Stepwise edits to a minibinder against the Nocardioides ribonuclease VapC

The target is the ribonuclease VapC from Nocardioides, possibly a single domain of it.

Target sequence: MYTAYVDSSLLVKVMLEEVESAAVREWVSGNIVLVSSRLLEAEMRRVAARSGIPQADASEALSYVNLVDVPPSAYFGAGIHPDPDLRTLDALHVTVATMIGVDAIATYDVKMAATANAVGLAVITPS

Starting binder sequence: KELEYLLEFAKKYPNNKLARIYLKLFEKSNASIEDFILFAESSKAFIEDVIPDEETKKERKELLDALIEFLKKKREEEKKQ

Modelled complex:
């Protein structure tokens, strides 16, 4: 079964009305298994709070994604990540994705896409 | 030079994509062979907890088991030197 690790740059499109939102809503409803770390829940709820969006909308968007706790070994992997300019949170996401063994990282963030490609993970950008 | 073990594994098992991903992830680290084994074993336990599909879980676990077994054999060879 095909699995994709999703980040907040992608999932926020489910809660918002942006150019990409229709494509994202169709994509998250498809057959790909969506996974992410529980860090994504915090990120989504903070976006909702900042934007005046009901927390129920964040909960609905998150319902598409299988959220996992960040395991202790992910902090080790993030800390030794070879890109010295990669922010710690992004390093945690990539490390968790690697530990799960996802087929792709699904993101609209240019730095995250480049980071995924550098470790040999495919990138999905629904459009 | 623990990255040489991952490179050797990738050549022996060309269909196992984990070795190439680990090579790229750890390429500038001073991680020991024990660190690689711990990371791979933690990944296996993590997969059992988080992936709902039994076929996918089995497939990824098998990839990790092959890598772990190879690394453990290399660790034992190092201890004899």
């Amino acid at each position: 079964m095909y699995t994709a690790y999703v980040d907040s740059s992608l999932l926020v499109k489910v809660m918002l009305e942006e150019v990409e939102s229709a494509a994202v809503r169709e994509w998250v409803s498809g057959n790909i298994v969506l996974v992410s770390s529980r860090l994504l829940e915090a990120e989504m709820r903070r976006v909702a709070a900042r934007s005046g969006i009901p927390q129920a909308d964040a909960s609905e968007a998150l319902s598409y994604v299988n959220l996992v706790d960040v395991p202790p070994s992910a902090y080790f992997g993030a800390g030794i990540h070879p890109d010295p300019d990669l922010r710690t949170l992004d390093a945690l996401h990539v490390t968790v994705a690697t530990m799960i063994g996802v087929d792709a990282i699904a993101t609209y963030d240019v730095k995250m896409a480049a980071t995924a490609n550098a470790v040999g993970l495919a990138v999905i950008t629904p459009s | 030079k623990e990255l040489e073990y991952l490179l050797e594994f990738a050549k022996k098992y060309p269909n196992n994509k984990l070795a190439r991903i680990y090579l790229k992830l750890f390429e500038k680290s001073n991680a020991s062979i024990e660190d690689f084994i711990l990371f791979a074993e933690s990944s296996k336990a993590f997969i059992e907890d988080v992936i709902p599909d039994e076929e996918t879980k089995k497939e990824r676990k098998e990839l990790l088991d092959a890598l772990i077994e190879f690394l453990k054999k290399k660790r034992e060879e190092e201890k004899k030197q």

All structures here are predicted, and every effect on binding is a model's judgment of the interface, not a measurement.

Step 1 makes two edits to the starting binder, which serves as the first parent: S42F in helix 3 and T56W in helix 4. S42 hydrogen-bonds to target S73, and T56 to the backbone of target M1. Computed binding stays about level, and the parent is retained. F42 rests against target S73 and W56 spreads over target M1, T3 and I100, while binder R60 loses its hold on target T3. Added nonpolar contact may roughly offset the lost hydrogen bonds.

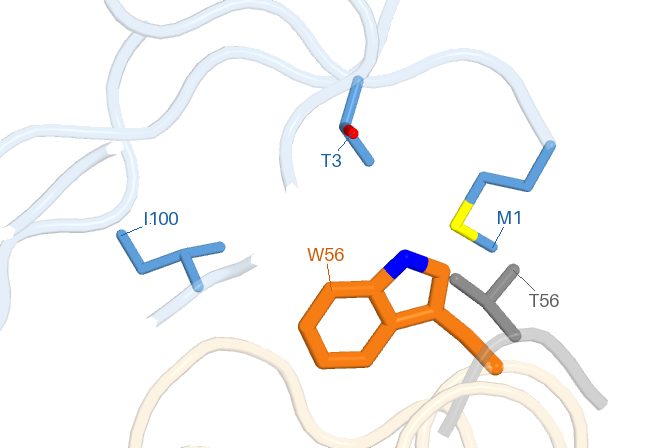
T56W beside target M1, T3 and I100, with the old side chain in gray, the new one in orange and target residues in blue. Throughout, dashed lines are the polar contacts of just the one model drawn; the text follows the consensus of the predictions, so the two can differ.

Step 2 introduces L38E in helix 3, where the leucine only grazes target S73. Predicted affinity increases sharply, and this design becomes the parent. E38 forms no persistent contact with the target, so the contacts do not explain the gain. One possibility is that a charged, helix-compatible side chain suits this peripheral position better than a hydrophobic one with little to lie against.

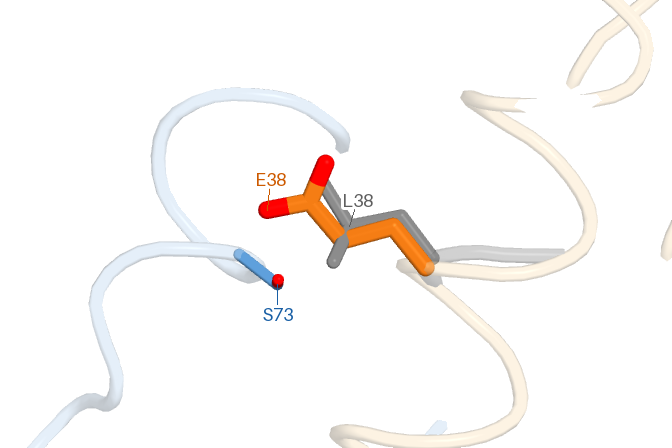
L38E near target S73.

Step 3 tests S29L in the loop after helix 2, where the serine lies against target I80. The calculation strongly disfavors the edit, and it is dropped. The model can no longer place the binder with confidence, so there are no new contacts to interpret. Leucine might seem a natural partner for isoleucine, but this loop may need a small or polar residue to keep its shape.

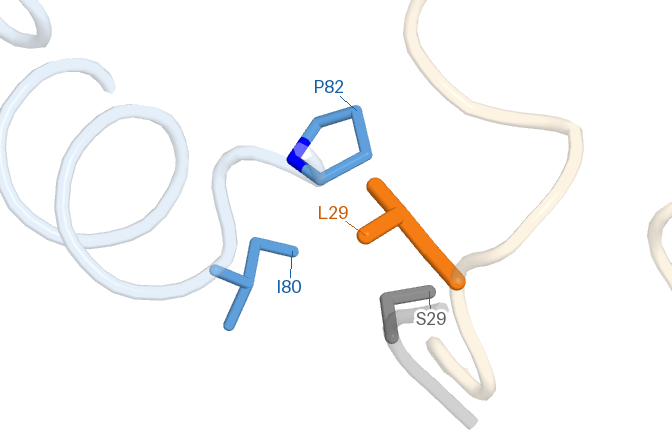
S29L with target I80 and P82.

Step 4 makes D53L in the loop between helices 3 and 4, at a residue touching target M1. Computed binding goes down steeply, and D53 stays. L53 still touches target M1, leaving the loss unexplained by contacts. Aspartate often stabilizes the start of a helix by hydrogen-bonding to its backbone, and it may do that for helix 4, a role leucine cannot fill.

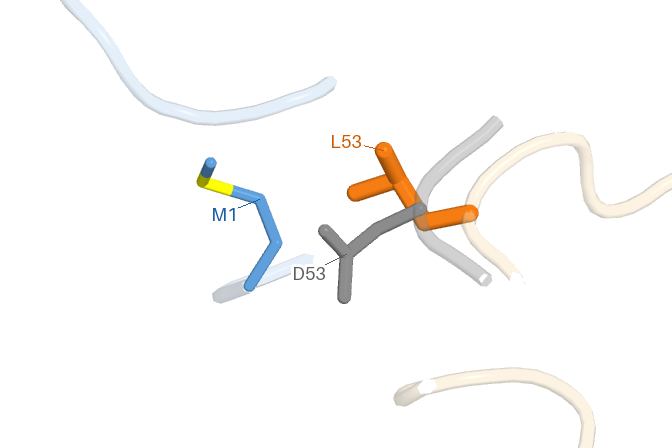
D53L next to target M1.

Step 5 lengthens a side chain at the end of helix 3 with V50I. The valine sits against target V68. Predicted affinity decreases, and the edit is not kept. I50 reaches target I100 as well as V68, so more contact does not mean a better interface here. The site may be a close fit for valine, with little room for another carbon.

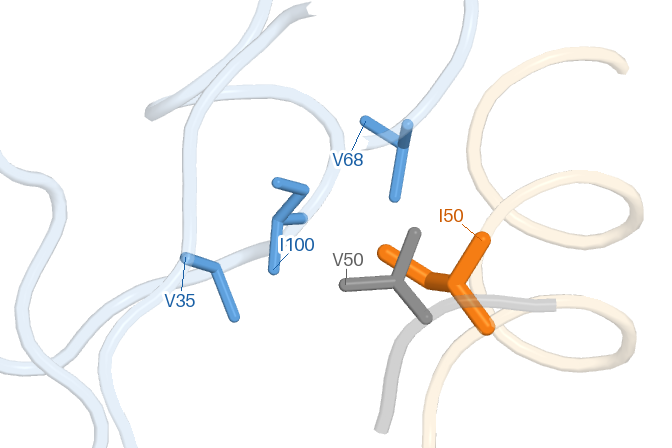
V50I among target V35, V68 and I100.

Step 6 combines R20K and E27G in helix 2 with I47V in helix 3. R20 brushes target N117 and G120, E27 touches target P82, and I47 meets target I100. The calculation shows no clear preference, so the parent stands. Neither K20 nor G27 holds a contact with the target, while V47 still meets target I100. The lost contacts probably contribute little, although opposing effects could cancel.

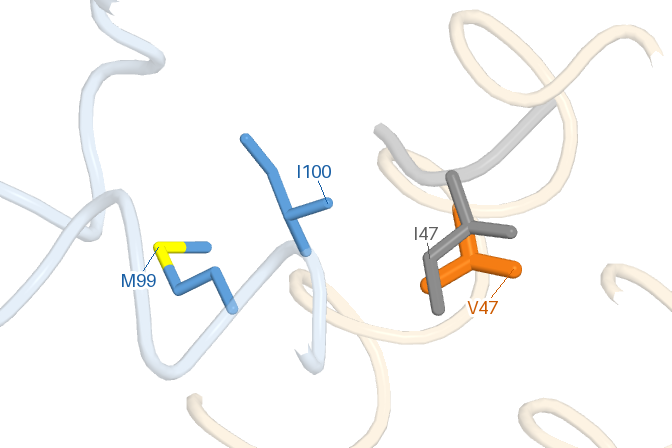
I47V with target M99 and I100.

Step 7 pairs E27G with S42D, replacing the glutamate that touches target P82 and the serine that hydrogen-bonds to target S73. Computed binding goes down, and both edits are discarded. G27 leaves the target, D42 keeps the hydrogen bond and lies closer against target S73, and binder F26 picks up target G77. Because E27G was tolerated in step 6, suspicion falls on the aspartate, which is costly to shield from water and a poor helix former, but neither edit is tested alone.

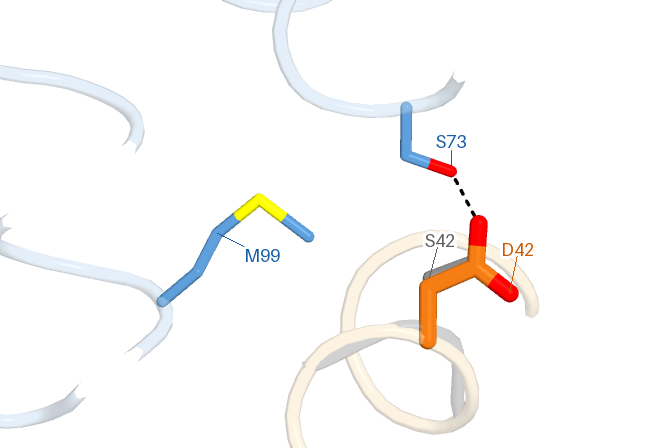
S42D with target S73 and M99.

Step 8 makes F46L in helix 3. The phenylalanine occupies a hydrophobic patch formed by target V68, P71, V96, M99 and I100. This edit is favored by the calculation and passes into the parent. L46 gives up target V96 but keeps the rest of the patch, and binder V50 now reaches target N66. The smaller, more flexible side chain may let this end of the helix settle more closely onto the target.

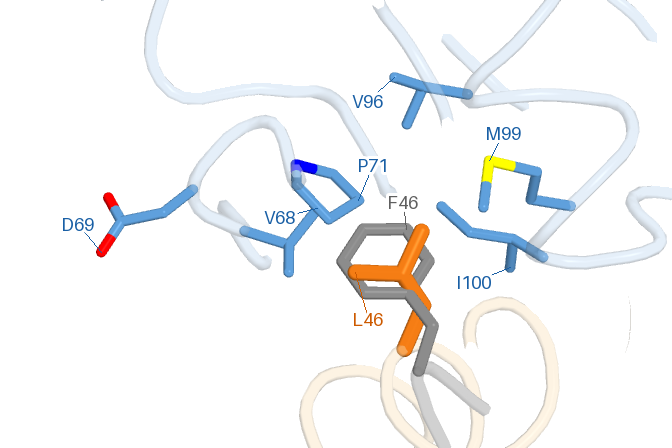
F46L with target V68, D69, P71, V96, M99 and I100.

Step 9 tries R20K alone, at a helix 2 position that has no lasting target contact in the current parent. Predicted affinity is essentially unchanged, and R20 remains. The lysine also stays clear of the target, as is reasonable for an exchange of positive side chains outside the interface.

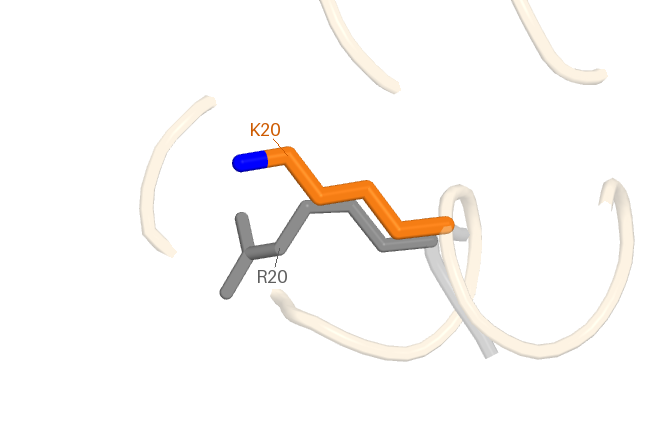
R20K, with no target residue close enough to be drawn.

Step 10 introduces V50R, where the valine now nestles among target V35, N66, V68 and I100. Computed binding falls a long way, and the parent is kept. R50 hydrogen-bonds to the backbone of target L67 but retains only V68 of the valine's partners, and it comes close to the positive charge of target R38. Binder L46 also loses target M99. Charge repulsion and the poor fit of a long side chain in a compact, largely nonpolar site probably outweigh the new hydrogen bond.

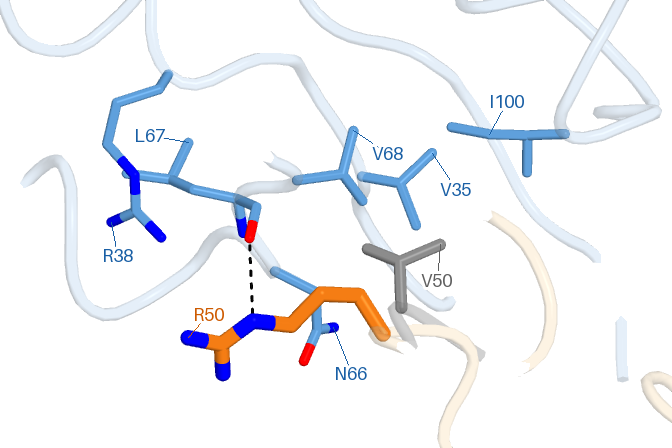
V50R with target V35, R38, N66, L67, V68 and I100.

Step 11 makes L25F in helix 2, where the leucine makes only glancing contact with target I80, H81, P82 and T98. Predicted affinity holds about steady, and the edit is not adopted. The ring lies against target G77, H81, T95 and T98, while binder F39 loses target S73. There is evidently room in the model for an aromatic group, but filling it brings no clear advantage on its own.

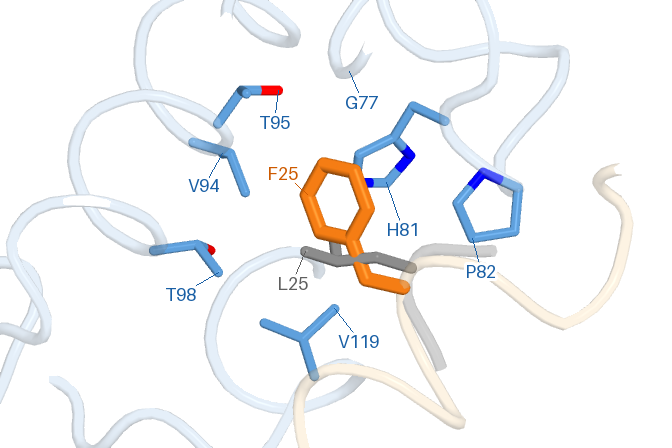
L25F with target G77, H81, P82, V94, T95, T98 and V119.

Step 12 joins L25F to Y13N, in the loop before helix 2, and D49A, in helix 3. Y13 has no regular target partner, L25 skims the surface around target H81, and D49 touches target V68. Computed binding goes up, and all three edits are carried forward. F25 contacts target G77, T95 and T98, A49 barely reaches target V68, and N13 stays off the target. Elsewhere, binder K17 forms a salt bridge with target D103, L18 meets target G101 and V50 meets target L67, while E27 and F39 lose target P82 and S73, respectively.

Since L25F alone was neutral, the gain probably needs at least one of its companions. Alanine at 49 is a plausible contributor, as it favors a helix and removes a charge beside a hydrophobic patch, but its effect is not isolated.

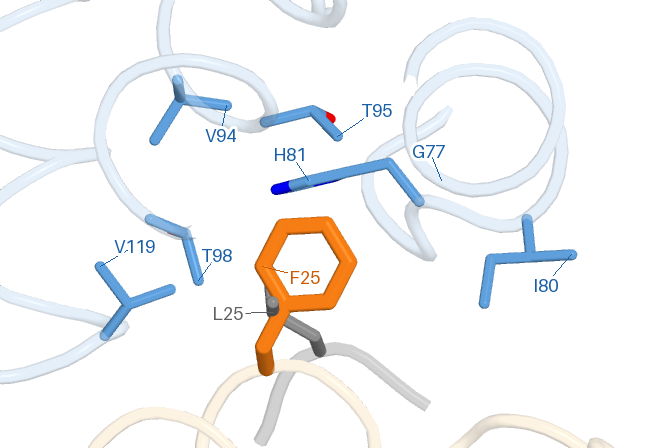
L25F with target G77, I80, H81, V94, T95, T98 and V119.

Step 13 combines I21L in helix 2, S43D in helix 3 and P52R in the following loop. The original residues touch target T98, M99 and V33, respectively. The set is heavily disfavored by the calculation and is abandoned. No reliable binding arrangement emerges, and the loss cannot be assigned to one edit. A charge against target M99, the removal of a loop-stiffening proline and the altered branching at position 21 could each contribute.

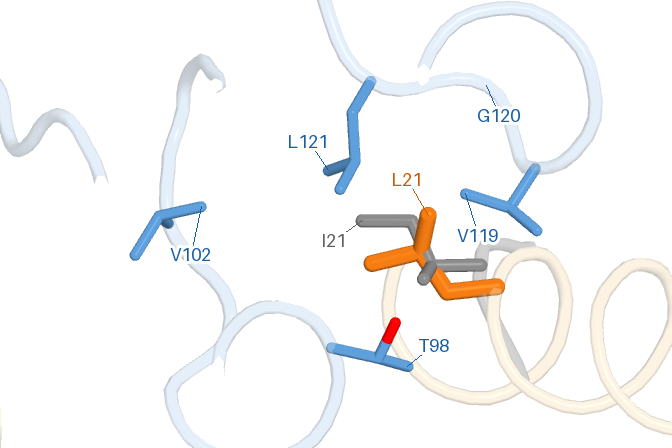
I21L with target T98, V102, V119, G120 and L121.

Step 14 makes V50N and D53Y. In this parent V50 contacts target V35, N66, L67, V68 and I100, and D53 contacts target M1. Predicted affinity decreases markedly, so neither edit survives. N50 keeps only target V68, whereas Y53 touches target M1 and V33. Binder F25 gains target I80 and S42 hydrogen-bonds to target S73, but L18 loses target G101. A polar amide likely suits the valine's site poorly, and removing D53 was already costly in step 4, so either edit or both may be responsible.

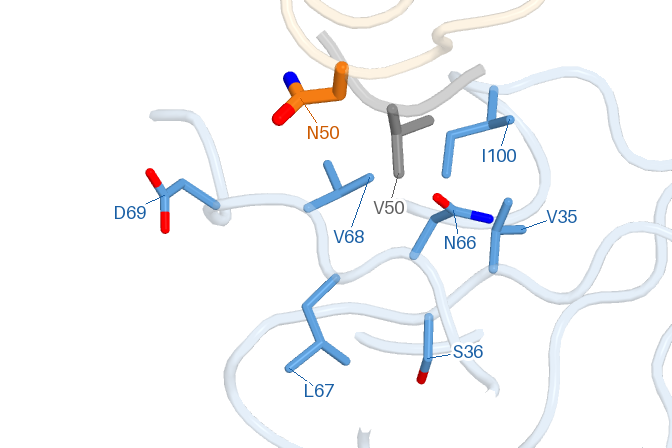
V50N with target V35, S36, N66, L67, V68, D69 and I100.

Step 15 adds a hydroxyl group to helix 2 with F26Y. The phenylalanine leans on target I80. Computed binding drops substantially, and F26 is retained. Y26 still touches target I80 and binder F39 regains target S73, but binder L18 and F25 lose target G101 and T98, respectively. The position may not accommodate a polar tip, with the mismatch shifting helix 2 enough to loosen other contacts.

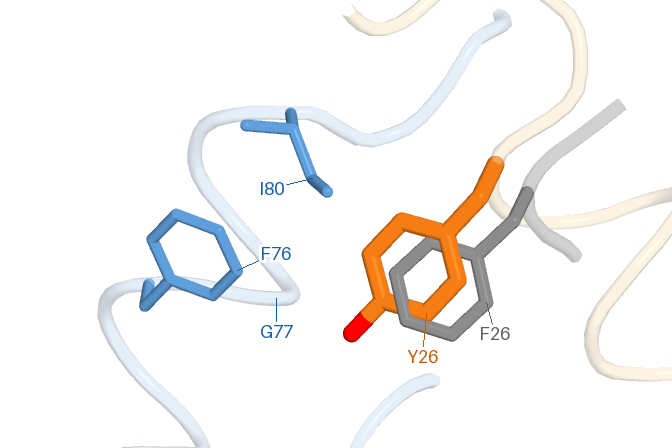
F26Y with target F76, G77 and I80.

Step 16 returns to V50I in the current parent, where the valine is surrounded by target V35, N66, L67, V68 and I100. The calculation disfavors it, as in step 5, and the valine stays. I50 keeps the same partners, while binder L18 loses target G101. The similar result in a different background supports the inference that size matters here as well as hydrophobicity.

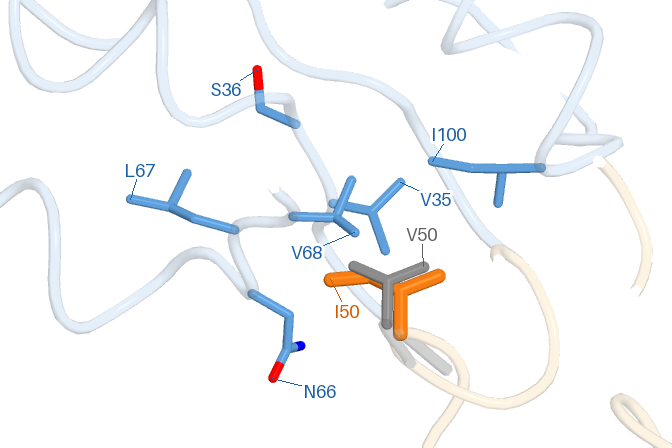
V50I with target V35, S36, N66, L67, V68 and I100.

Step 17 pairs Y22F in helix 2 with E78Q near the end of helix 4. Neither original residue holds a steady contact with the target. Predicted affinity increases, and the pair enters the parent. F22 now rests on target T98, while Q78 remains away from the interface. Removing the hydroxyl may let the ring sit against the target without burying a polar group. That makes Y22F the likelier source of the gain, though a charge effect from E78Q cannot be excluded.

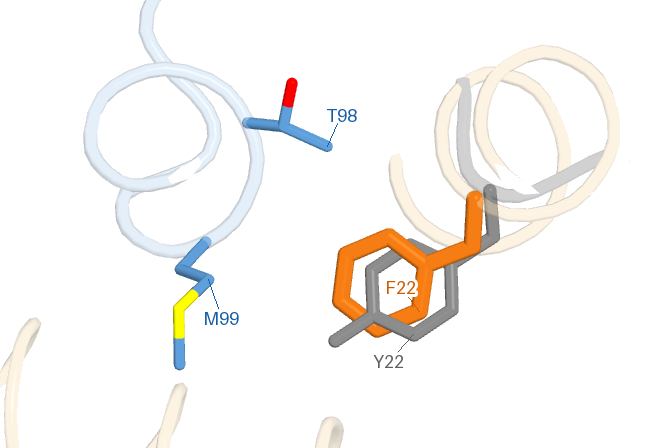
Y22F with target T98 and M99.

Step 18 makes L46F, I47V and V50E together in helix 3. L46 covers target V68, P71, M99 and I100, I47 touches target I100, and V50 fills its site between target V35 and I100. Computed binding goes down by a wide margin, and the parent is unchanged. The predicted placement of the binder is too uncertain to yield contacts. I47V was tolerated within step 6, so the likelier causes are the reversal of step 8 and the charge at position 50, although they are not separated here.

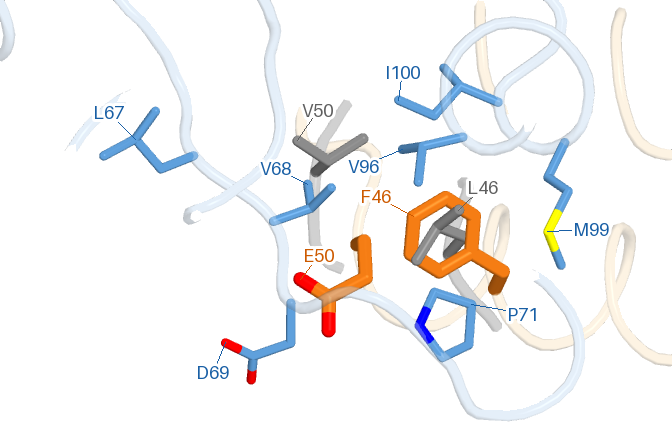
L46F and V50E with target L67, V68, D69, P71, V96, M99 and I100.

Step 19 introduces F26R, replacing the ring that lies against target I80. The edit is strongly disfavored by the calculation and is not kept. R26 makes no stable target contact, and binder L18, I21 and F22 lose target G101, L121 and T98, respectively. New contacts from binder F25, S29 and F39 to target H81, I80 and S73 do not compensate. Together with F26Y, this suggests that a fully nonpolar side chain at 26 helps seat helix 2.

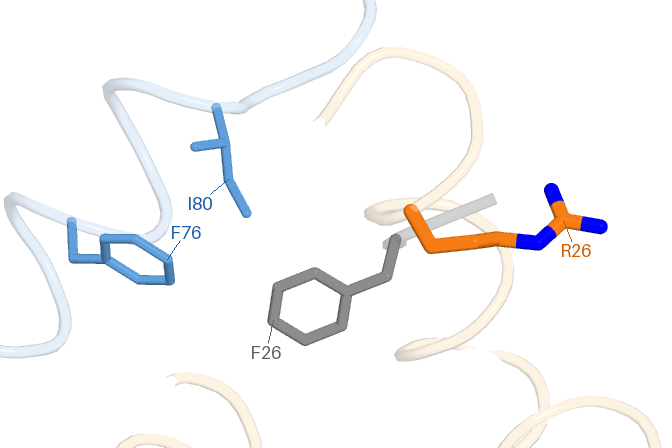
F26R with target F76 and I80.

The best design is the one from step 17. It carries Y13N, Y22F, L25F, L38E, F46L, D49A and E78Q, its interface is predicted with confidence, and its computed binding is far above that of the starting design.

Final binder sequence: KELEYLLEFAKKNPNNKLARIFLKFFEKSNASIEDFIEFAESSKALIEAVIPDEETKKERKELLDALIEFLKKKREEQKKQ

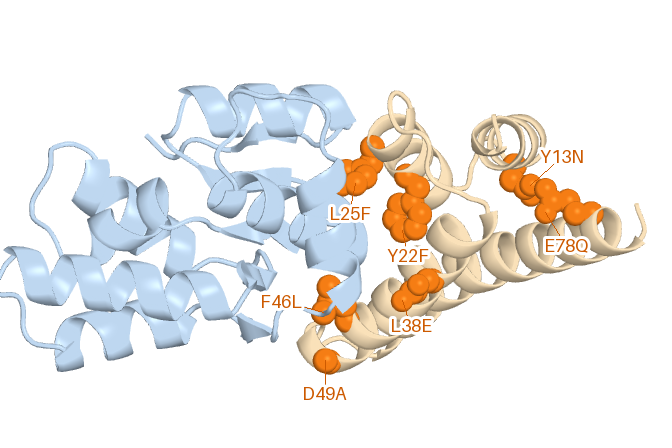
The final complex, with the target in pale blue, the binder in pale orange and the side chains that differ from the start as orange spheres.

Against this target, the predictions favor a largely nonpolar face built from binder helices 2 and 3. On helix 3, F39 covers target T95 and M99, S43 meets target M99, and I47 meets target I100. Leucine is preferred to phenylalanine at 46, over target V68, P71, M99 and I100, and valine is preferred to every alternative tried at 50, between target V35, V68 and I100. On helix 2, I21, F22 and F25 gather around target T98, and F26 lies on target I80. The evidence for phenylalanine is strongest at 26, since the gains involving 22 and 25 come with other edits. Salt bridges from binder K17 and R60 to target D103, and hydrogen bonds from R60 to target T3 and the backbone of I100 and G101, complete the modelled interface, though neither binder residue is itself edited.

The predictions also favor glutamate over leucine at peripheral position 38, and keeping serine at 29 and aspartate at 53 in the loops. They argue against extra bulk or polarity at 50, including positive charge near target R38, against a hydroxyl or charge at 26, and against leucine at either of those loop positions. Added contacts alone are a poor guide, as computed binding appears to depend more on side chains that fit their sites and keep both helices seated.